# Nanobody recognition of a bacterial DUF1330 domain-containing protein

The target is a DUF1330 domain-containing protein from bacteria.

Target sequence: MAAYVIGIVRIRDPERYMQEYVPLSGPSVEQYGGRFLARGGAHEVLEGDLGADRVVIIEFDDVEAAQRWWSSPEYEAAKAKRRGASEANFFLVEGVSKLG

Starting nanobody, numbered sequentially along the chain rather than by an antibody scheme: QVQLVESGGGLVQAGGSLRLSCAASGYISGIRIMGWYRQAPGKERELVAGINTNSGRTYYADSVKGRFTISRDNAKNTVYLQMNSLKPEDTAVYYCAAFKNGGDEKFYWGQGTQVTVSS

Predicted starting complex, target first:
Amino acid sequence: MAAYVIGIVRIRDPERYMQEYVPLSGPSVEQYGGRFLARGGAHEVLEGDLGADRVVIIEFDDVEAAQRWWSSPEYEAAKAKRRGASEANFFLVEGVSKLG
Amino acid sequence: QVQLVESGGGLVQAGGSLRLSCAASGYISGIRIMGWYRQAPGKERELVAGINTNSGRTYYADSVKGRFTISRDNAKNTVYLQMNSLKPEDTAVYYCAAFKNGGDEKFYWGQGTQVTVSS
């Protein structure tokens, strides 16, 4: 079953985030078989209070692939670049079966 | 696409105050953060302050906390930087900046305004 990594990001330093983190994080996702379904696109709060500047949704083939990416040396290097430039909640959710 | 116009820079004595303004125009839908960076001679550009344009959440560099205040006029797409208790080390070119979400995430700069603090 597919797995989804969802990032809810509040950005403190947009220049550092875009110049240092994004160029490393994007390739790391692709290297580990991830696919961006959303990457900072416009978002609208339909109910509640999200408090986000940027929303990211990444699809992986399964939970194990997502976990390999999250703990990978490539993503750890990217994550270090966003330290202090952003505050984020990231979570991993297992998808439903889609056979048809 | 997005145009940013700064104003309010100048020469001021140490201990004085200045207020910078930055107006955004053009395709401004999707701007999530506006803020100020500065670059002193021989130094790298650094974040000074930022504000989320929807929630009003603010961020400050440690070096300016308690002295500078960022604010926003919701109706005018304009942000302000009130700079109090200015020090010679605050001397720099101050750049307005905007971060835009959308189909194409982008970071935009103004042309900059000089702030000079004399001792």

All structures and binding effects described here are model predictions, and experiments might show something different.

## 1. F99M

The complex between the target and the F99M variant was predicted to be tighter than that of the starting design. In the binder's CDR3, F99 had rested against target I11 and the helical residues P14 and M18. Methionine kept P14 and M18 but gave up I11.

Elsewhere, binder R57 gained a hydrogen bond to the backbone of target I11, although it also approached the like-charged R12, and binder Y59 reached target P14. Binder N101 lost its hydrogen bond to the target D53 backbone, and binder E105 stopped packing against target G40 and R54. A flexible hydrophobic chain may have suited this patch better than a rigid ring, letting the surrounding residues resettle. The variant became the current lead.

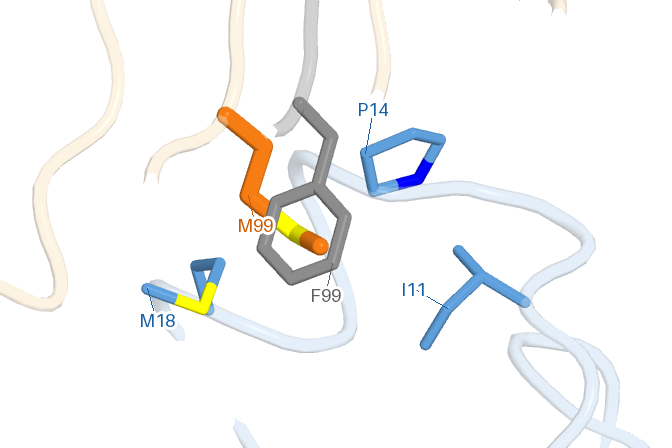
F99M beside target I11, P14 and M18, with the old side chain in gray, the new one in orange and target residues in blue. Throughout, dashed lines are the polar contacts of just the one model drawn; the text follows the consensus of the predictions, so the two can differ.

## 2. D104F

The predicted binding outcome for D104F, with the current lead as the point of comparison, was a loss. Binder D104, in CDR3, had made no persistent contact with the target, and phenylalanine only grazed target M18. The contacts did not explain the decline, though a largely unburied ring would offer little in return for any disturbance of the loop. Aspartate was retained.

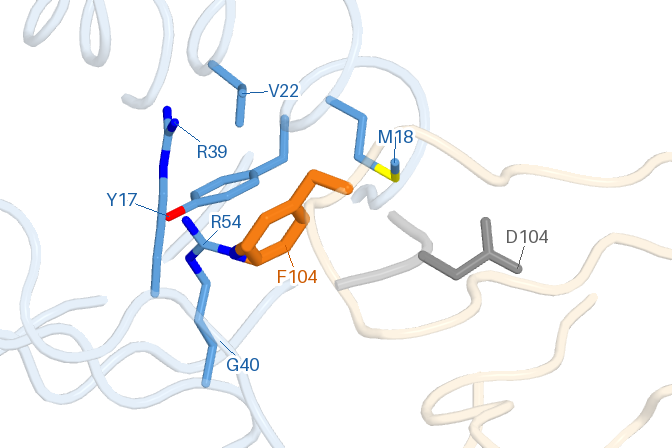
D104F near target M18, V22, R39 and R54, with the old binder laid onto the new pose.

## 3. E105S

In the E105S variant, the modelled association with the target was weaker than in the current lead. The binder's CDR3 glutamate had packed against target M18 and R39 and formed salt bridges with R39 and R54, both on target strands. Serine held no steady contact, and binder R57 moved near the like-charged target R10. The short side chain probably could not span the distance to the arginines, so packing and charge pairing disappeared together. The mutation was dropped.

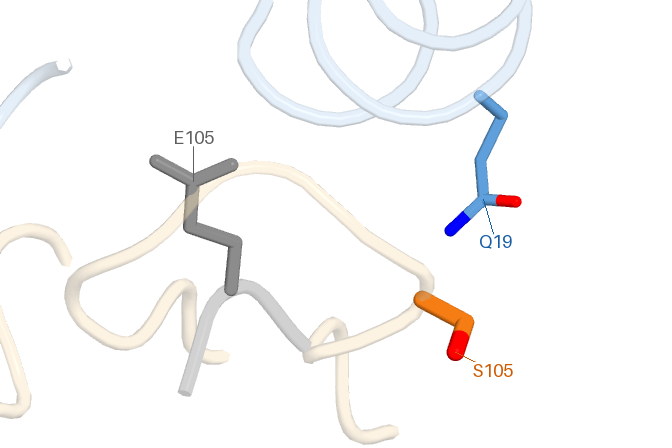
E105S and target Q19, with the old binder laid onto the new pose.

## 4. R57K/E105Y

The next variant was R57K/E105Y. Relative to the current lead, its predicted affinity for the target was sharply lowered. Binder R57, in CDR2, had formed a salt bridge with target D53, packed against R10 and hydrogen-bonded to the I11 backbone, while binder E105 had paired with target R39 and R54.

The variant could not be placed reliably on the target, so its new contacts were unknown. Lysine keeps arginine's charge but lacks its broad hydrogen-bonding group, and tyrosine cannot form a salt bridge. Either change might have been responsible, and neither was kept.

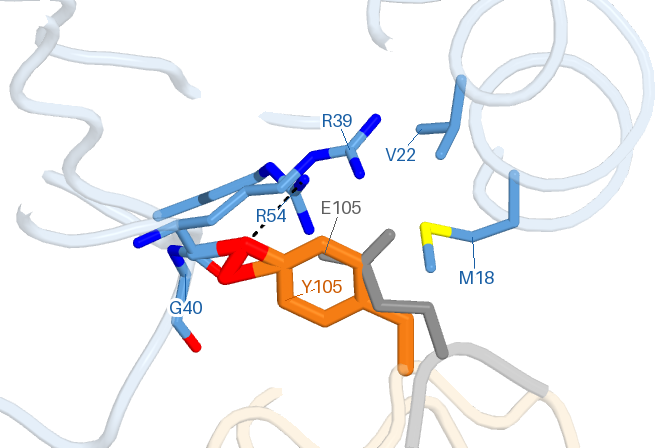
The E105Y mutation, with target M18, V22, R39, G40 and R54.

## 5. N101Y/F107V

The N101Y/F107V variant was predicted to bind the target about as tightly as the current lead. Both positions lie in the binder's CDR3. N101 had packed against target G40 and hydrogen-bonded to R54. Tyrosine instead lay along target G41, A42, H43 and D53, with a hydrogen bond to the D53 backbone. At binder position 107, valine kept the contact with target P14 but lost the one with E15.

Binder M99 picked up target I11, while binder R57 lost its hydrogen bond to that residue and Y59 left target P14. Gains and losses may have cancelled, but the separate effects of the mutations could not be told. The lead was unchanged.

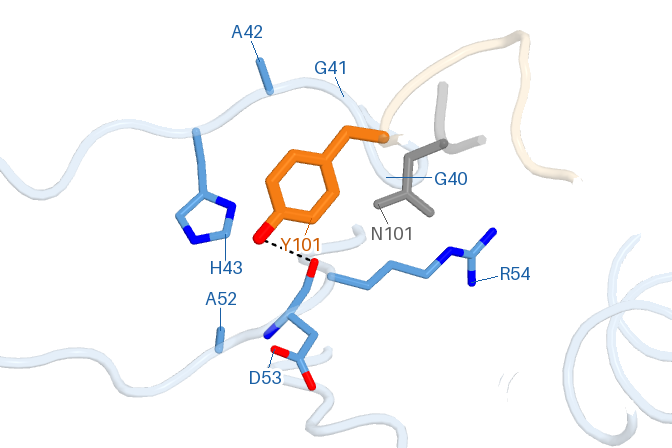
The N101Y mutation, with target G40, G41, A42, H43, D53 and R54.

## 6. N52D/G102A

For N52D/G102A, the computed binding outcome against the current lead was a large loss. Binder N52, in CDR2, had hydrogen-bonded to target D53, and G102, in CDR3, had lain lightly against target R39, G40 and G41. No dependable binding geometry emerged for the variant.

Aspartate would put a negative charge beside target D53 and remove the amide hydrogen donor. Alanine might crowd a close backbone approach or restrict the loop's conformation. Both explanations were plausible, and the pair was discarded without being separated.

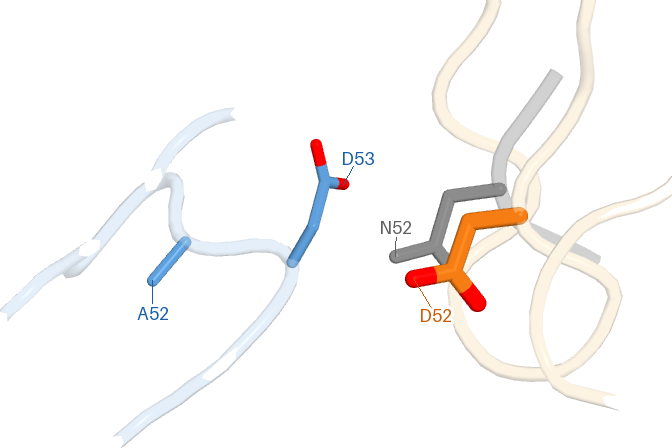
The N52D mutation, with target A52 and D53.

## 7. R32N/K100Q

In the R32N/K100Q variant, the predicted association with the target was stronger than in the current lead. Binder R32, in CDR1, had only brushed target A42, whereas asparagine formed a hydrogen bond to the backbone of target D53. In CDR3, glutamine at position 100 remained as marginal to target M18 as lysine had been. Contact with target I11 passed from binder I33 to M99.

The new hydrogen bond may have helped, as may the removal of positive charge near a surface rich in arginine. Neither mutation could be credited alone, and both entered the lead.

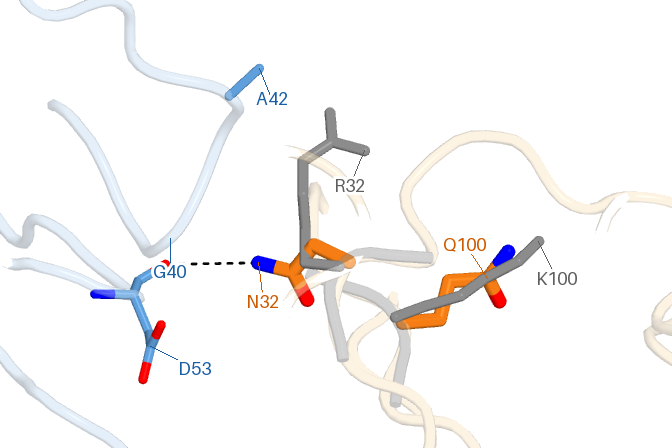
R32N/K100Q, with target G40, A42 and D53.

## 8. I33F/M99Q

The I33F/M99Q variant followed. Its expected affinity for the target fell far below that of the current lead. Binder I33, in CDR1, had packed against target P14 and D53, and M99 against I11, P14, M18 and R54, so the two shared a largely hydrophobic patch around the proline.

The prediction settled on no trustworthy pose. Phenylalanine may have been too bulky, or glutamine may have placed a polar amide where it lacked partners. The lead kept I33 and M99.

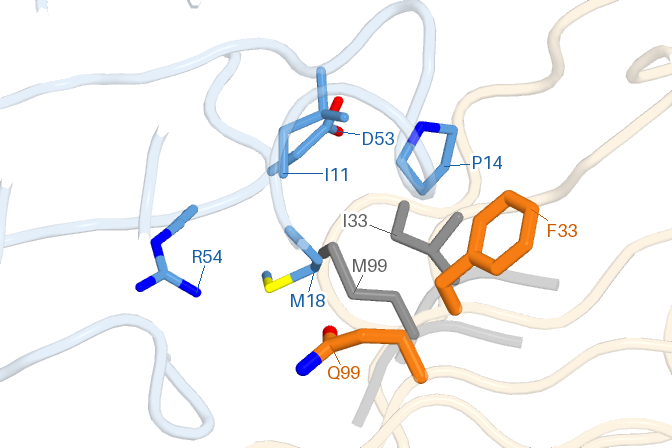
I33F/M99Q, with target I11, P14, M18, D53 and R54.

## 9. N101D

The modelled complex between the target and the N101D variant was tighter than that of the current lead. Binder N101 had packed against target G40 and hydrogen-bonded to its backbone and to R54. Aspartate, nearly identical in shape, packed against both and formed a salt bridge with target R54.

The neighbouring binder G102 gained backbone-to-backbone hydrogen bonds with target R39 and G40. Binder I33 also regained target I11, while F107 lost M18. A short acidic side chain apparently engaged the arginine while holding CDR3 at a suitable distance for backbone pairing. N101D was carried forward.

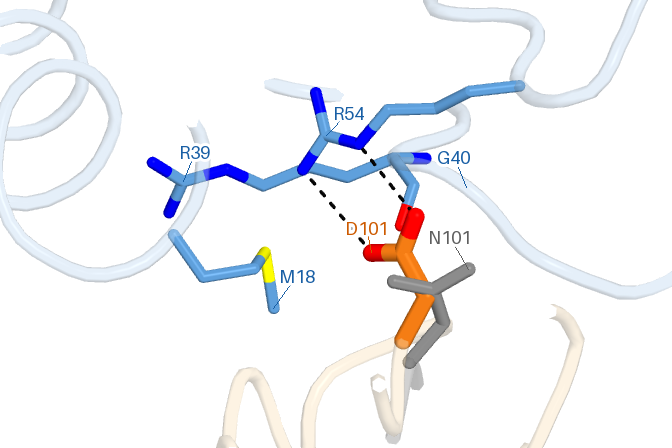
N101D, with target M18, R39, G40 and R54.

## 10. N54R/Y59T

Compared with the current lead, the predicted binding outcome for N54R/Y59T was a gain. Both mutations lie in the binder's CDR2. N54 had made no lasting contact, whereas the longer arginine reached target A42. Threonine at position 59 kept tyrosine's packing against target R12 but gave up P14.

Binder R57 also no longer sat close to target R12. Relief of that repulsion and the added contact could each have contributed, though the share of each mutation was unresolved. Both joined the lead.

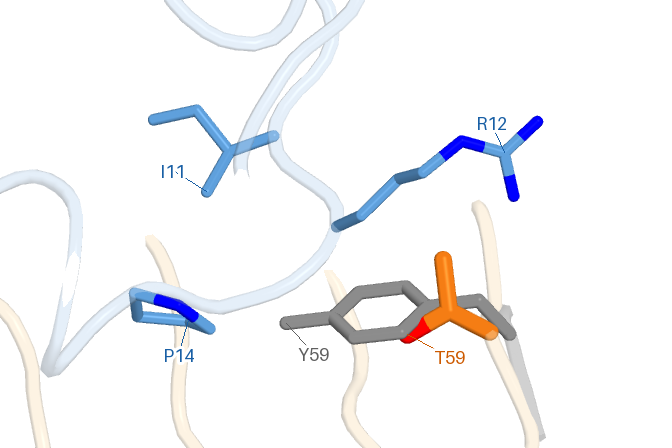
The Y59T mutation, with target I11, R12 and P14.

## 11. D101E

In the D101E variant, the computed hold on the target was weaker than in the current lead. Glutamate still touched target G40 but lost the packing and salt bridge with target R54. Binder G102 lost its backbone hydrogen bonds to target R39 and G40, and binder N32 lost its bond to the D53 backbone.

The charge was unchanged, so the extra methylene group probably misplaced the carboxylate and shifted the loop. Aspartate stayed.

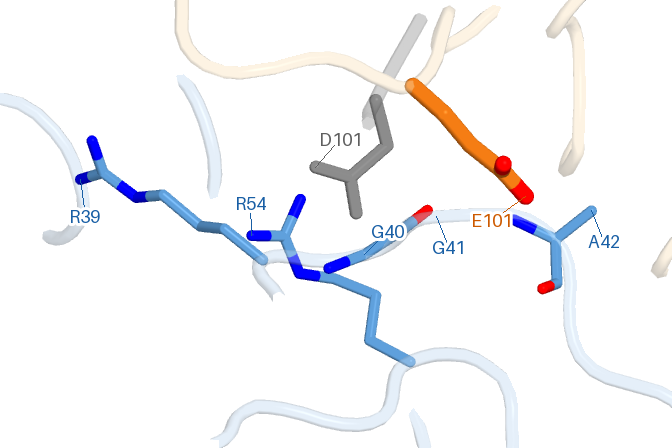
D101E, with target R39, G40, G41, A42 and R54.

## 12. D101V

With D101V, predicted affinity for the target was lowered relative to the current lead. Valine made only glancing contact with target G40 and R54 and could not replace the salt bridge. The backbone pairing of binder G102 again disappeared, and binder E105 lost contact with target V22.

Compact size alone was evidently insufficient: this branched, nonpolar side chain offered nothing to the arginine's charge. The mutation was not adopted.

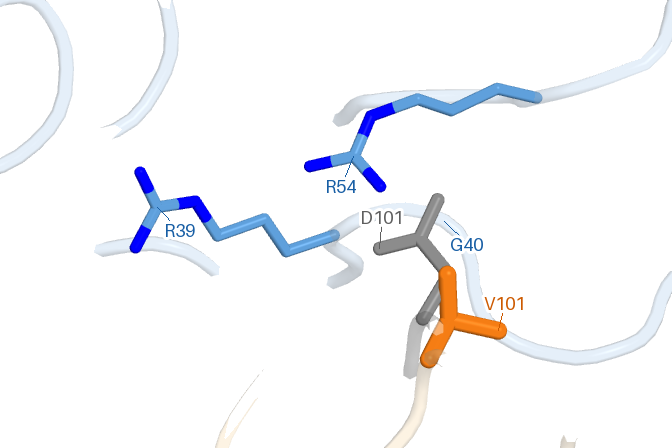
D101V, with target R39, G40 and R54.

## 13. E105L

The E105L variant was predicted to form a looser complex with the target than the current lead did. Binder E105 had packed against target M18, V22 and R39 and formed salt bridges with R39 and R54. Leucine packed against target Y17, M18, V22 and R54 but abandoned R39.

Binder F107 gained target M18 as M99 lost it, and G102 lost its backbone hydrogen bonds. Hydrophobic contact with the helix seemingly did not compensate for the polar interactions around target R39. The lead retained glutamate.

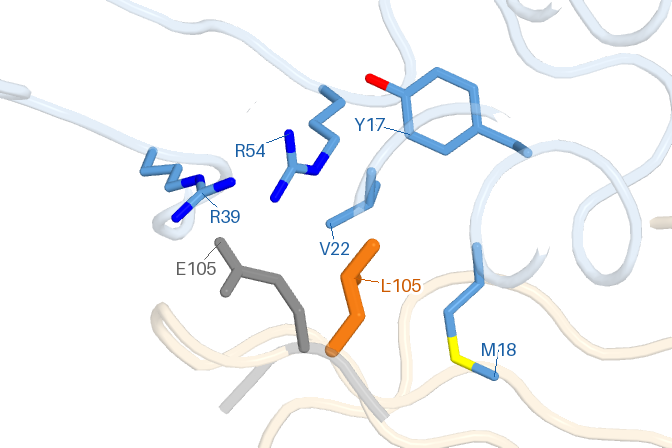
E105L, with target Y17, M18, V22, R39 and R54.

## 14. G103E/E105Q

The modelled binding outcome for G103E/E105Q, set against the current lead, was a gain. In CDR3, binder G103 had just touched target R39, and its glutamate replacement made no steady contact. Q105 preserved the packing against target M18, V22 and R39, and exchanged the salt bridges for hydrogen bonds to the side chain and backbone of R39. Binder F107 added contacts with target M18 and Q19.

An amide can both donate and accept hydrogen bonds, which may suit this site. The pair also preserved the loop's net charge, so a contribution from E103 could not be excluded. Both mutations were carried forward.

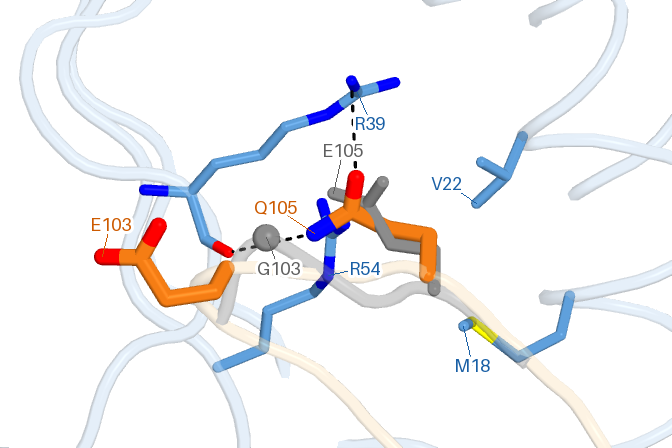
G103E/E105Q, with target M18, V22, R39 and R54.

## 15. T59Y/Q105I

In the T59Y/Q105I variant, the predicted association with the target was much weaker than in the current lead. Tyrosine restored contact with target P14, but binder R57 again approached the like-charged R12. Isoleucine packed against target M18, V22 and R54 and lost the hydrogen bonds to R39. Binder G102 lost its backbone pairing and F107 left target Q19, although M99 gained target R54.

The pattern resembled E105L, suggesting that a nonpolar residue at position 105 was again unfavorable, but the tyrosine may have added to the decline. Neither mutation was kept.

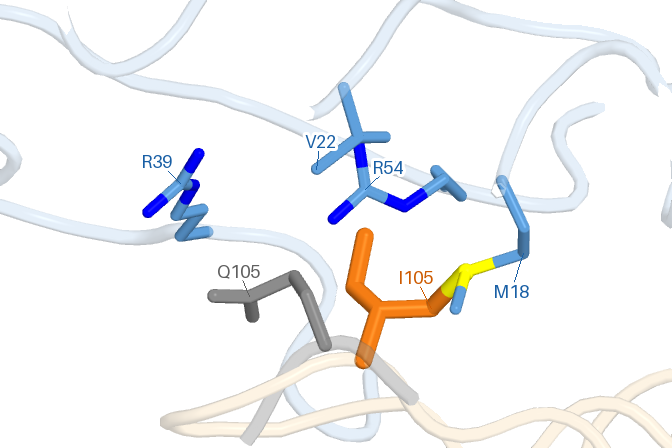
The Q105I mutation, with target M18, V22, R39 and R54.

## 16. D101L

D101L, in turn, lowered the expected affinity for the target relative to the current lead. Leucine packed against target M18, G40 and R54 but could not form the salt bridge. Binder G102 lost its hydrogen bond to target G40, and Q105 lost target M18 and the R39 backbone.

New hydrogen bonds, from binder N32 to the target G40 backbone and from Q105 to target R54, apparently did not make up the difference, nor did packing of binder R57 against target R10. Aspartate remained.

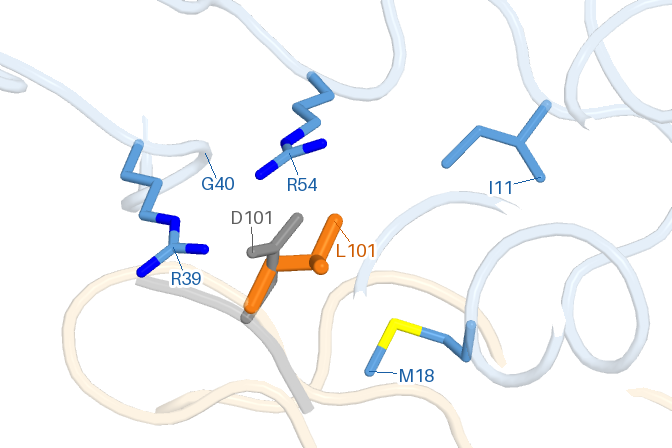
D101L, with target I11, M18, R39, G40 and R54.

## The resulting design

The best design was the lead established by variant 14, carrying R32N/N54R/Y59T/F99M/K100Q/N101D/G103E/E105Q. It was predicted to bind far better than the starting nanobody, with a confidently modelled interface.

Its sequence was: QVQLVESGGGLVQAGGSLRLSCAASGYISGINIMGWYRQAPGKERELVAGINTRSGRTTYADSVKGRFTISRDNAKNTVYLQMNSLKPEDTAVYYCAAMQDGEDQKFYWGQGTQVTVSS

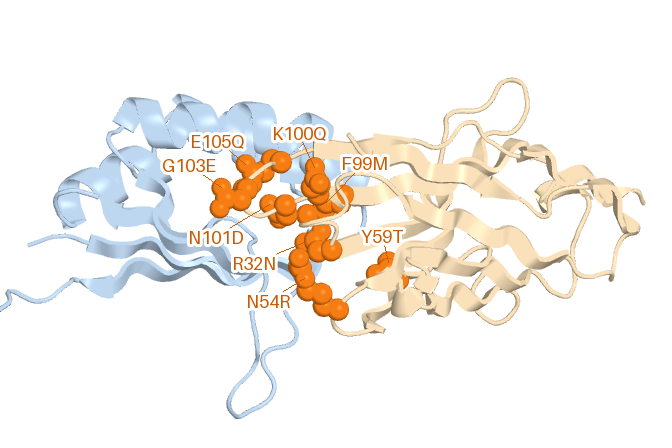
The whole final complex, with the target in pale blue, the binder in pale orange and the side chains that differ from the start as orange spheres.

## What the target asked of a binder

The predictions favored hydrophobic cover for target I11, P14 and M18, supplied by binder I33, M99 and F107, with methionine preferred to phenylalanine at position 99. Framework residues Y37, L47 and W109 met target D13 and E15, while binder N52 and R57 gave target D53 a hydrogen bond and a salt bridge. Those framework residues were never varied, and positions 33, 52, 57, 102 and 107 changed only in pairs, so their individual requirements remained less certain.

The clearest predicted preferences lay around target R39, G40 and R54. Binder position 101 favored aspartate, which paired with target R54 and accompanied backbone hydrogen bonding by the adjacent G102. Position 105 favored a long polar side chain, glutamate or, together with E103, glutamine, able to lie across target M18 and V22 and still bond to R39.

The predictions disfavored lengthening the acid at position 101, placing aliphatic residues at 101 or 105, shortening 105 to serine and putting phenylalanine at 104. More tentatively, they argued against an acid facing target D53 and against added bulk or polarity beside target P14.